Nanobody variants against the bacterial nucleoid-associated protein FTT_0810c

The target is the nucleoid-associated protein FTT_0810c.

Target sequence: MNFDMSKLMQQAQKMQEQMKKAQQERENMEVIGESGAGLVTVTMTGKYDVKSVSIDNSLMSEDKEILEDLIAAAVNSAVKKVEENSTASSDIYKMAKDAGIDLPSGINFPFK

Starting nanobody, numbered sequentially rather than by an antibody scheme: QWQLVESGGGLVQAGGSLRLSCTASGFAVRDNNIAWYRQTAGNEREWVAFILSGGITRYAKSVKGRFTISRDNAKNTVYLQMNSLKPEDTAVYYCATYETIPGGGSPKHWGQGTPVTVSS

Backbone model:
């Protein structure tokens, strides 16, 4: 009885560690959104944190409305790519299944 | 595998017109943002115009009202119609697109360029 309980708790803890690692890898993964054929690029993490914005030097003398439109488009492009990576991160379901965790089928993912 | 090929450059007198073509392979122009840049000797490439996948077009101040960007999705080609050309429009013209790849490196694809000379 006590020996079986100790093994069960070790398996649960290992599974929790694997899920935390998989979540962190997804959250730290970086994507690049772009607009205007690279005139503006945005580096974004899987947590939707913007790490950097790059603006082509030639835009500095143009009307600000052009820059504003391109920044919005680059951010939206990055958001879409984060969502696409979440779909491509089916490995989290495989890791959960290998660890004996059933992920709820009713989770509303913002992809597809 | 993404490739761009410019054509249509040449020598023209000030006040004249040229139409540049940018033909794509490996991707569809309707699904991607395409931009024209130009470069004079010793300078960085400067943006001229873009067409977004949704069809929105914008122009640099130096060319607005004189240049028109358009596309023909059936020919997979983007055009730059250049009217009322000035000597300061003399440059090598490049088209470009930006391929975003998940997980890092996002190459910007350039054509080889097409030279335009506007004589005064």
């Amino acid at each position: 009885m006590n020996f079986d309980m100790s093994k069960l708790m070790q398996q649960a803890q290992k599974m929790q560690e694997q899920m935390k690692k998989a979540q962190q890898e997804r959250e730290n993964m970086e994507v690049i959104g772009e607009s205007g054929a690279g005139l503006v690029t945005v580096t974004m993490t899987g947590k939707y944190d913007v790490k950097s914005v790059s603006i082509d030097n030639s835009l500095m003398s143009e009307d600000k409305e052009i820059l504003e439109d391109l920044i919005a488009a680059a951010v939206n492009s990055a958001v879409k790519k984060v969502e696409e990576n979440s779909t491509a991160s089916s490995d989290i379901y495989k890791m959960a299944k290998d660890a004996g965790i059933d992920l709820p089928s009713g989770i509303n993912f913002p992809f597809k | 595998q993404w490739q761009l090929v410019e054509s249509g450059g040449g020598l023209v007198q000030a006040g004249g017109s040229l139409r540049l073509s940018c033909t794509a392979s490996g991707f569809a122009v309707r699904d991607n943002n395409i931009a024209w840049y130009r470069q004079t000797a010793g300078n960085e490439r400067e943006w001229v115009a873009f067409i977004l996948s949704g069809g929105i077009t914008r122009y640099a101040k130096s060319v607005k009202g004189r240049f028109t960007i358009s596309r023909d999705n059936a020919k997979n080609t983007v055009y730059l119609q250049m009217n009322s050309l000035k000597p300061e429009d003399t440059a090598v013209y490049y088209c470009a697109t930006y391929e975003t790849i998940p997980g890092g490196g996002s190459p910007k694809h350039w054509g080889q360029g097409t030279p335009v000379t506007v004589s005064s």

All structures and rankings here are predictions of the interface and its quality, and none has been checked by experiment.

Trial 1 makes the swap Asn33→Met in the binder's CDR1 and ranks worse than the starting design, which remains the running best. Asn33 hydrogen-bonds to target Glu34, whereas the variant cannot be placed reliably on the target. Methionine is longer and lacks a side-chain hydrogen-bond donor, so it probably suits this polar spot poorly.

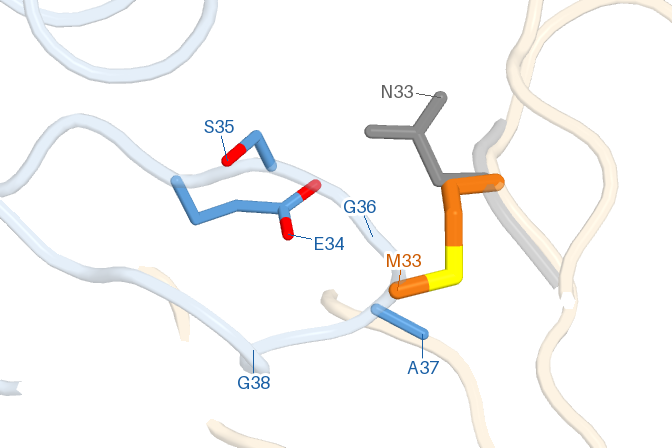
Asn33→Met overlaid on the earlier pose near target Glu34 to Gly38, with the old side chain gray, the new one orange and target residues blue. Each close-up shows one of several predicted models, with close polar atoms joined by dashes; only those that persist from model to model count as bonds in the text.

Trial 2 pairs Phe50→Leu with Arg58→Glu, both in CDR2, and also ranks worse. Phe50 lies against target Gly36, Leu39 and Leu70, while Arg58 grazes target Ile66 and Asp69. The variant has no dependable pose. A glutamate near Asp69 could be repelled, but the effects of the swaps cannot be separated.

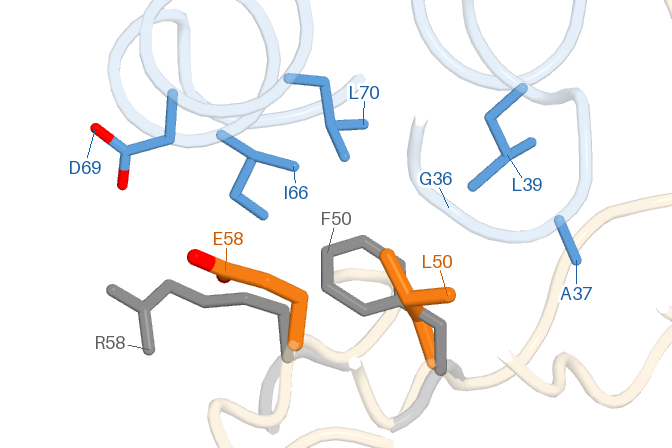
Phe50→Leu and Arg58→Glu overlaid on the earlier pose, with target Leu39, Ile66, Asp69 and Leu70.

Trial 3 combines Phe50→Val with Thr100→Arg in CDR3 and ranks about level with the start, which is kept. Valine retains only target Gly36, and Arg100 brushes target Glu34 where threonine rested on target Lys81. The binder shifts, forming hydrogen bonds from its Gly103 backbone to target Asn85 and from its Ser106 to target Lys81 and the Ile32 backbone. These may offset the lost packing.

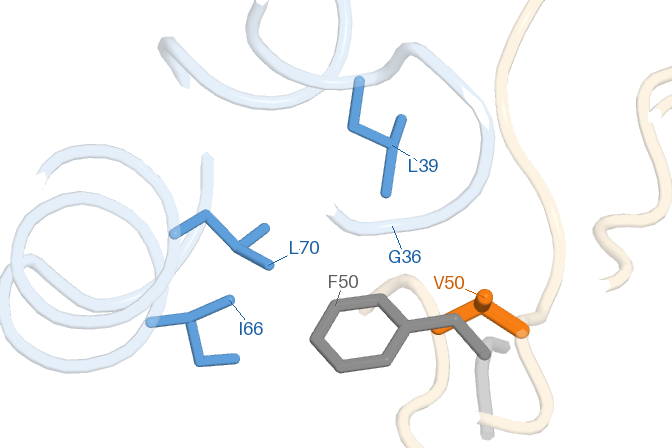
Phe50→Val with target Gly36, Leu39, Ile66 and Leu70.

In trial 4, Tyr98→Gln in CDR3 leaves the ranking essentially unchanged and is not retained. Glutamine keeps tyrosine's contacts with target Glu34, Ala37 and Gly38 but loses Thr41, and a shift in pose brings binder Phe50 and Arg58 against target Ile66. The aromatic ring thus appears dispensable.

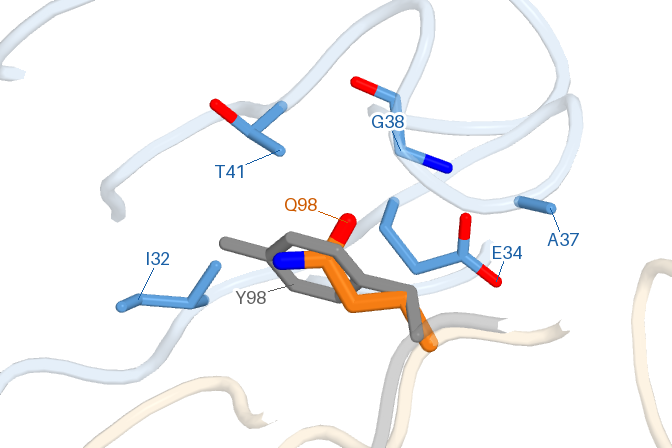
Tyr98→Gln with target Glu34, Ala37, Gly38 and Thr41.

Trial 5, Arg58→Ser with Ser106→Arg in CDR3, ranks about the same, so the start stays in place. Position 106 gives up its light touch on target Ile32. In an altered pose, Ser58 meets target Leu8 and hydrogen-bonds to the target Gly100 backbone. Binder Ile56 also reaches target Leu103, and binder Thr57 pairs backbones with target Asp102, but this different set of contacts brings no net benefit.

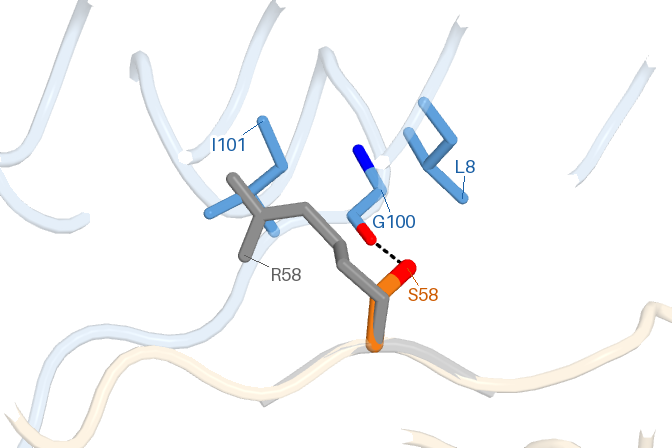
Arg58→Ser with target Leu8, Gly100 and Ile101, the old binder overlaid on the new pose.

Trial 6 introduces Ile34→Leu in CDR1 with Tyr98→Thr, and the pair ranks worse. Binder Ile34 only skims target Ala37, while Tyr98 covers the target patch around Glu34 and Thr41. Short, branched threonine may fail to span that patch, although the variant's placement is uncertain and Leu34 could also contribute.

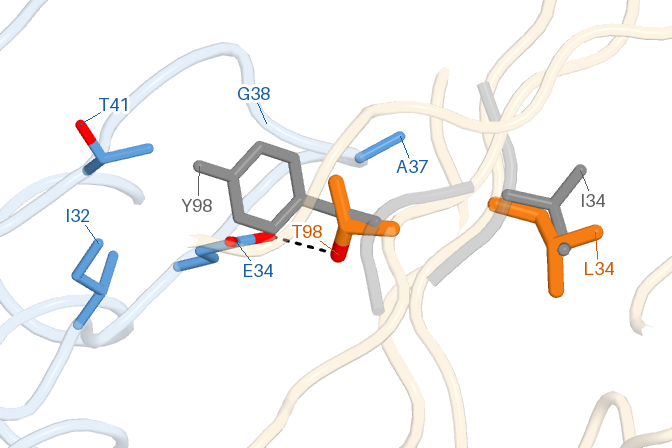
Tyr98→Thr and Ile34→Leu with target Glu34, Ala37, Gly38 and Thr41.

Trial 7, Pro107→Lys in CDR3, ranks better and becomes the running best. Neither residue holds a steady contact with the target, so direct contacts do not explain the gain. The pose does move, and removing proline's backbone constraint may let the loop settle differently.

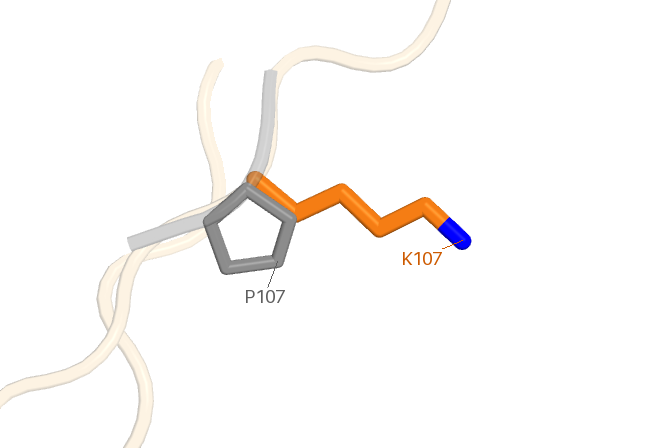
Pro107→Lys, with no target residue near enough to be drawn.

Trial 8 adds Leu52→Phe in CDR2 and Tyr98→Arg to the Lys107 design and ranks far worse. Leu52 had only a glancing contact with target Gly36, and no reliable complex emerges after the swaps. Phenylalanine might crowd that target loop, or charged arginine might fit poorly where tyrosine lay, despite the nearby target Glu34.

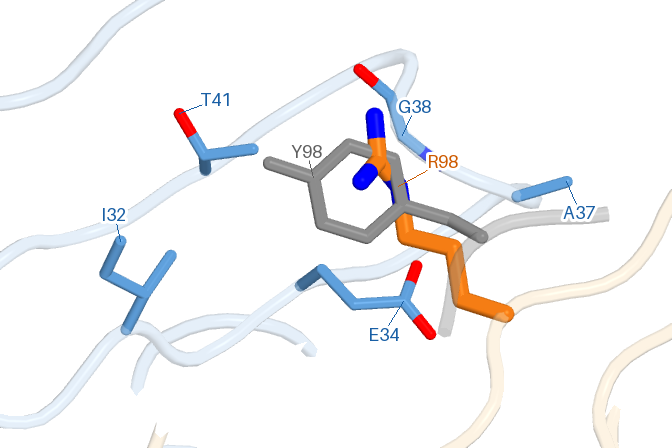
Tyr98→Arg with target Glu34, Ala37, Gly38 and Thr41.

With Ser106→Leu, trial 9 ranks worse than the running best. Where serine grazed target Ile32, leucine rests against both Ile32 and Glu34, and binder Gly104 gains a backbone hydrogen bond with Ile32. However, binder Asn33 loses target Gly36, Tyr98 loses target Thr41, and Lys108 loses its hydrogen bond to the target Ala37 backbone. These losses seem to outweigh the local gain.

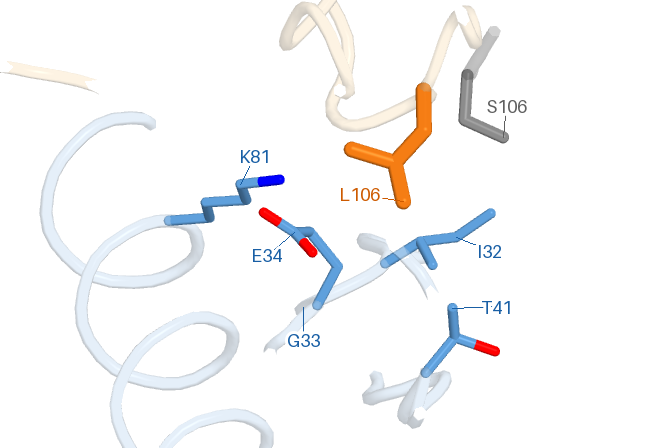
Ser106→Leu with target Ile32, Glu34, Thr41 and Lys81.

Trial 10 changes adjacent CDR3 residues, Thr97→Glu and Tyr98→Thr, and ranks far worse. Thr97 sat at the edge of contact with target Ala37, and the variant's pose is too uncertain to read. Both designs carrying Thr98 fall in rank, which suggests a poor fit, but neither isolates it, and the added charge at 97 may matter too.

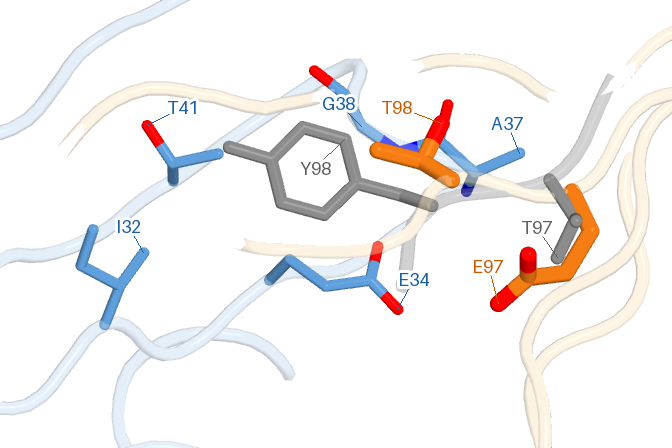
Tyr98→Thr and Thr97→Glu with target Glu34, Ala37, Gly38 and Thr41.

Trial 11 lengthens a CDR1 side chain by Asn33→Gln and ranks worse. In the running best, Asn33 hydrogen-bonds to target Glu34 and sits against Gly36 and Ala37. Glutamine instead touches target Ser35 and Ala37 and bonds to the Gly36 and Ala37 backbone, while binder Gly104 pairs with the target Ile32 backbone. The new bonds evidently do not compensate, suggesting that a shorter side chain fits this loop better.

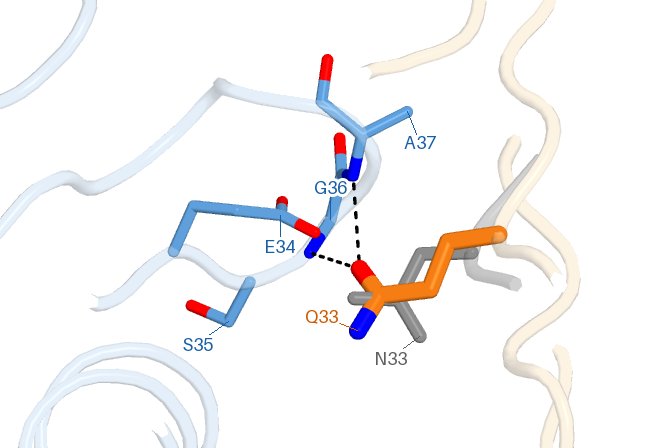
Asn33→Gln with target Glu34, Ser35, Gly36 and Ala37.

Trial 12, Ser106→Met, likewise ranks worse. Methionine extends serine's faint contact into packing against target Ile32 and Thr41. Meanwhile binder Asn33 and Lys108 lose their contacts with target Ala37, and Tyr98 again loses target Thr41. In this background, a larger residue at 106 may compete with its neighbors for the same surface.

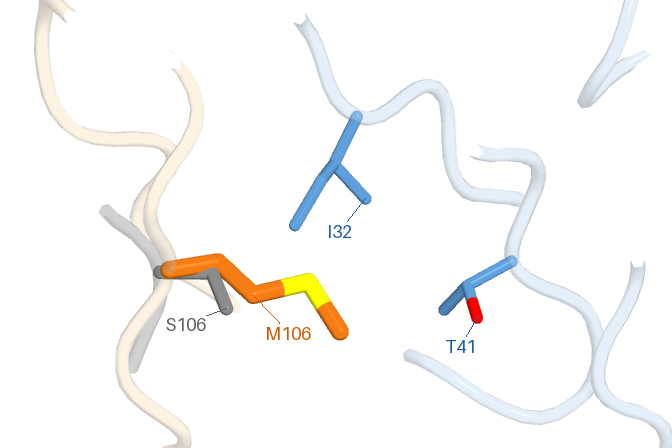
Ser106→Met with target Ile32 and Thr41.

Trial 13 combines Asn33→Asp with Tyr98→Met and ranks better, so both swaps join Lys107 in the running best. Aspartate keeps asparagine's size and its packing against target Gly36 and Ala37, and it hydrogen-bonds to the Gly36 backbone, although its charge lies unfavorably close to target Glu34. Methionine covers target Glu34, Ala37 and Gly38 but not Thr41. Elsewhere in CDR3, Gly104 and Ser106 bond to the target Ile32 backbone, and the Gly105 backbone bonds to target Lys81. A closer fit of this loop may explain the gain, but neither swap can be credited alone.

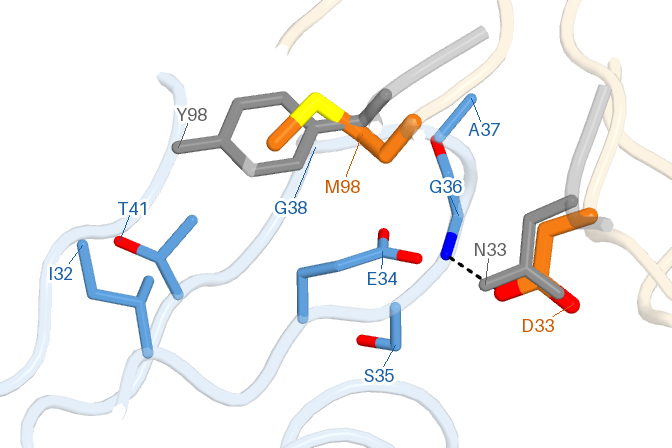
Tyr98→Met and Asn33→Asp with target Ile32, Glu34 to Gly38, and Thr41.

In trial 14, Phe50→Ser ranks on a par with the running best and is not carried forward. Serine gives up the ring's contacts with target Leu39, Ile66 and Leu70, but stays against Gly36 and hydrogen-bonds to its backbone. Among other adjustments, binder Leu52 takes over target Leu70 and Met98 reaches target Thr41, while the new Gly104 and Gly105 bonds disappear. Gains and losses appear to balance.

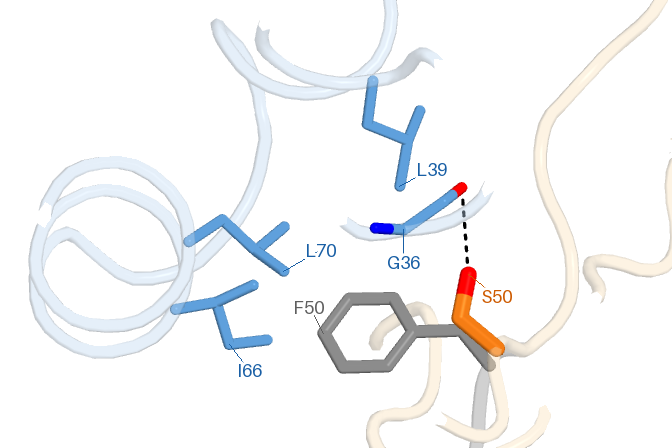
Phe50→Ser with target Gly36, Leu39, Ile66 and Leu70.

Trial 15 makes the swap Ala96→Met at the base of CDR3, and the result ranks worse. Methionine presses against target Ala37, which alanine hardly reached. Yet framework Tyr37 of the binder loses target Leu39, and Ser106 and Lys108 lose their bonds to the target backbone. The extra bulk may wedge the surfaces apart.

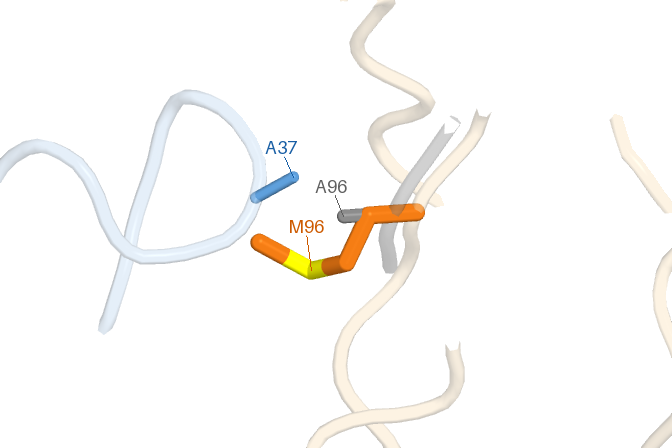
Ala96→Met with target Ala37.

Trial 16 repeats Ser106→Leu, now alongside Asp33 and Met98, and ranks better, giving a new running best. Serine's hydrogen bonds to target Lys81 and the Ile32 backbone give way to leucine packing against Ile32 and Glu34. Binder Asp33 gains target Ser35, Ile56 gains target Asp69, and Lys64 forms a salt bridge with target Asp63. In exchange, binder Tyr37 loses target Leu39, Met98 loses target Gly38, and Gly104 loses its backbone bond. The contrast with trial 9 shows that the swap depends on position 33, position 98 or both. Flexible methionine may accommodate leucine more readily than tyrosine does.

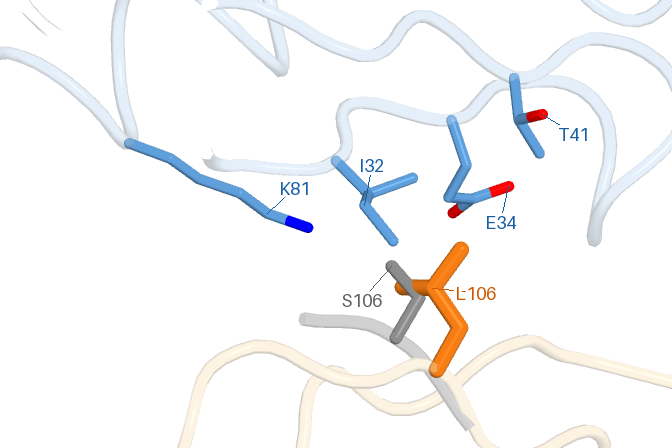
Ser106→Leu with target Ile32, Glu34, Thr41 and Lys81.

Trial 17, Arg58→Leu in CDR2, ranks worse. Arginine by now lies along target Glu65 and Ile66 and forms a salt bridge with Asp69. Leucine touches target Ile66, Asp69 and Leu70 but cannot pair with a charge. Nearby packing also rearranges, with binder Phe50 losing target Ile66 and Ile56 losing target Asp69. The missing salt bridge to this acidic helix is a likely cause.

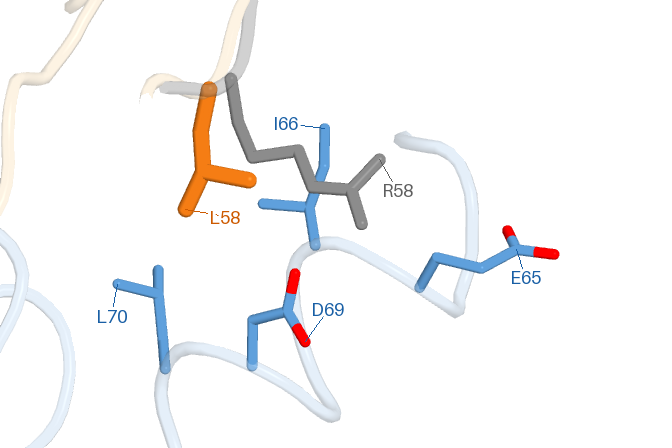
Arg58→Leu with target Glu65, Ile66, Asp69 and Leu70.

Trial 18 removes a CDR1 side chain with Asp33→Gly and ranks worse. Aspartate's packing against target Ser35 and Gly36 and its bond to the Gly36 backbone vanish, with no steady contact to replace them. They seem to be worth more than relief from the like charge of target Glu34.

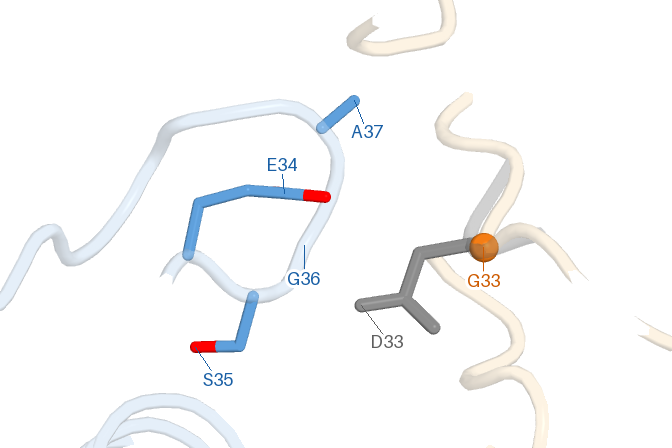
Asp33→Gly with target Glu34, Ser35, Gly36 and Ala37.

The best design overall is that of trial 16, carrying Asn33→Asp, Tyr98→Met, Ser106→Leu and Pro107→Lys. It ranks far better than the start, and its interface is predicted with confidence.

Final sequence: QWQLVESGGGLVQAGGSLRLSCTASGFAVRDNDIAWYRQTAGNEREWVAFILSGGITRYAKSVKGRFTISRDNAKNTVYLQMNSLKPEDTAVYYCATMETIPGGGLKKHWGQGTPVTVSS

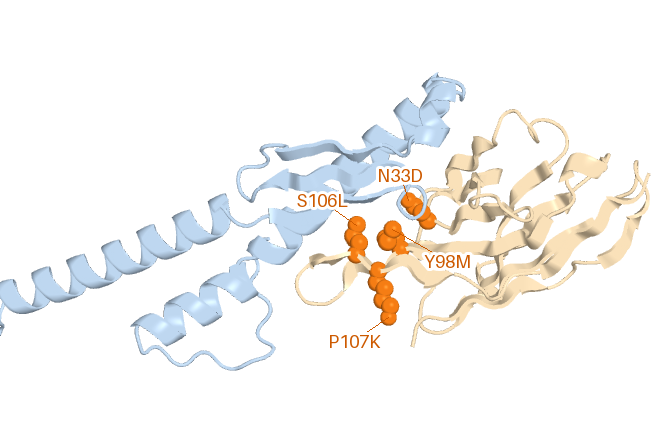
The whole final complex, with the target pale blue, the binder pale orange and side chains that differ from the start as orange spheres.

The predictions favor a binder that fits closely around target Ile32 to Leu39 and offers positive charge to the acidic surface at target Asp63 and Asp69. At binder position 33 they favor a short polar side chain, aspartate or asparagine, over a longer one or none. Position 98 accepts tyrosine, glutamine or methionine against target Glu34 and Ala37, and leucine at 106 helps only in the design with Asp33 and Met98. Lysine is preferred to proline at 107, despite making no steady contact. Binder Thr100 and Lys108 add hydrogen bonds to target Lys81 and the Ala37 backbone, respectively.

On the acidic side, the modelled interface rests on salt bridges from binder Arg58 to target Asp69 and from framework Lys61 and Lys64 to target Asp63. Binder Trp47 and Phe50 cover the hydrophobic patch around target Leu39 and Ile66, although position 50 tolerates serine and the framework residues are never varied. The predictions disfavor methionine at 96, leucine at 58, and bulk at 106 while Asn33 and Tyr98 remain. Glutamate at 58 or 97 and threonine or arginine at 98 also look best avoided, though that evidence comes only from paired swaps.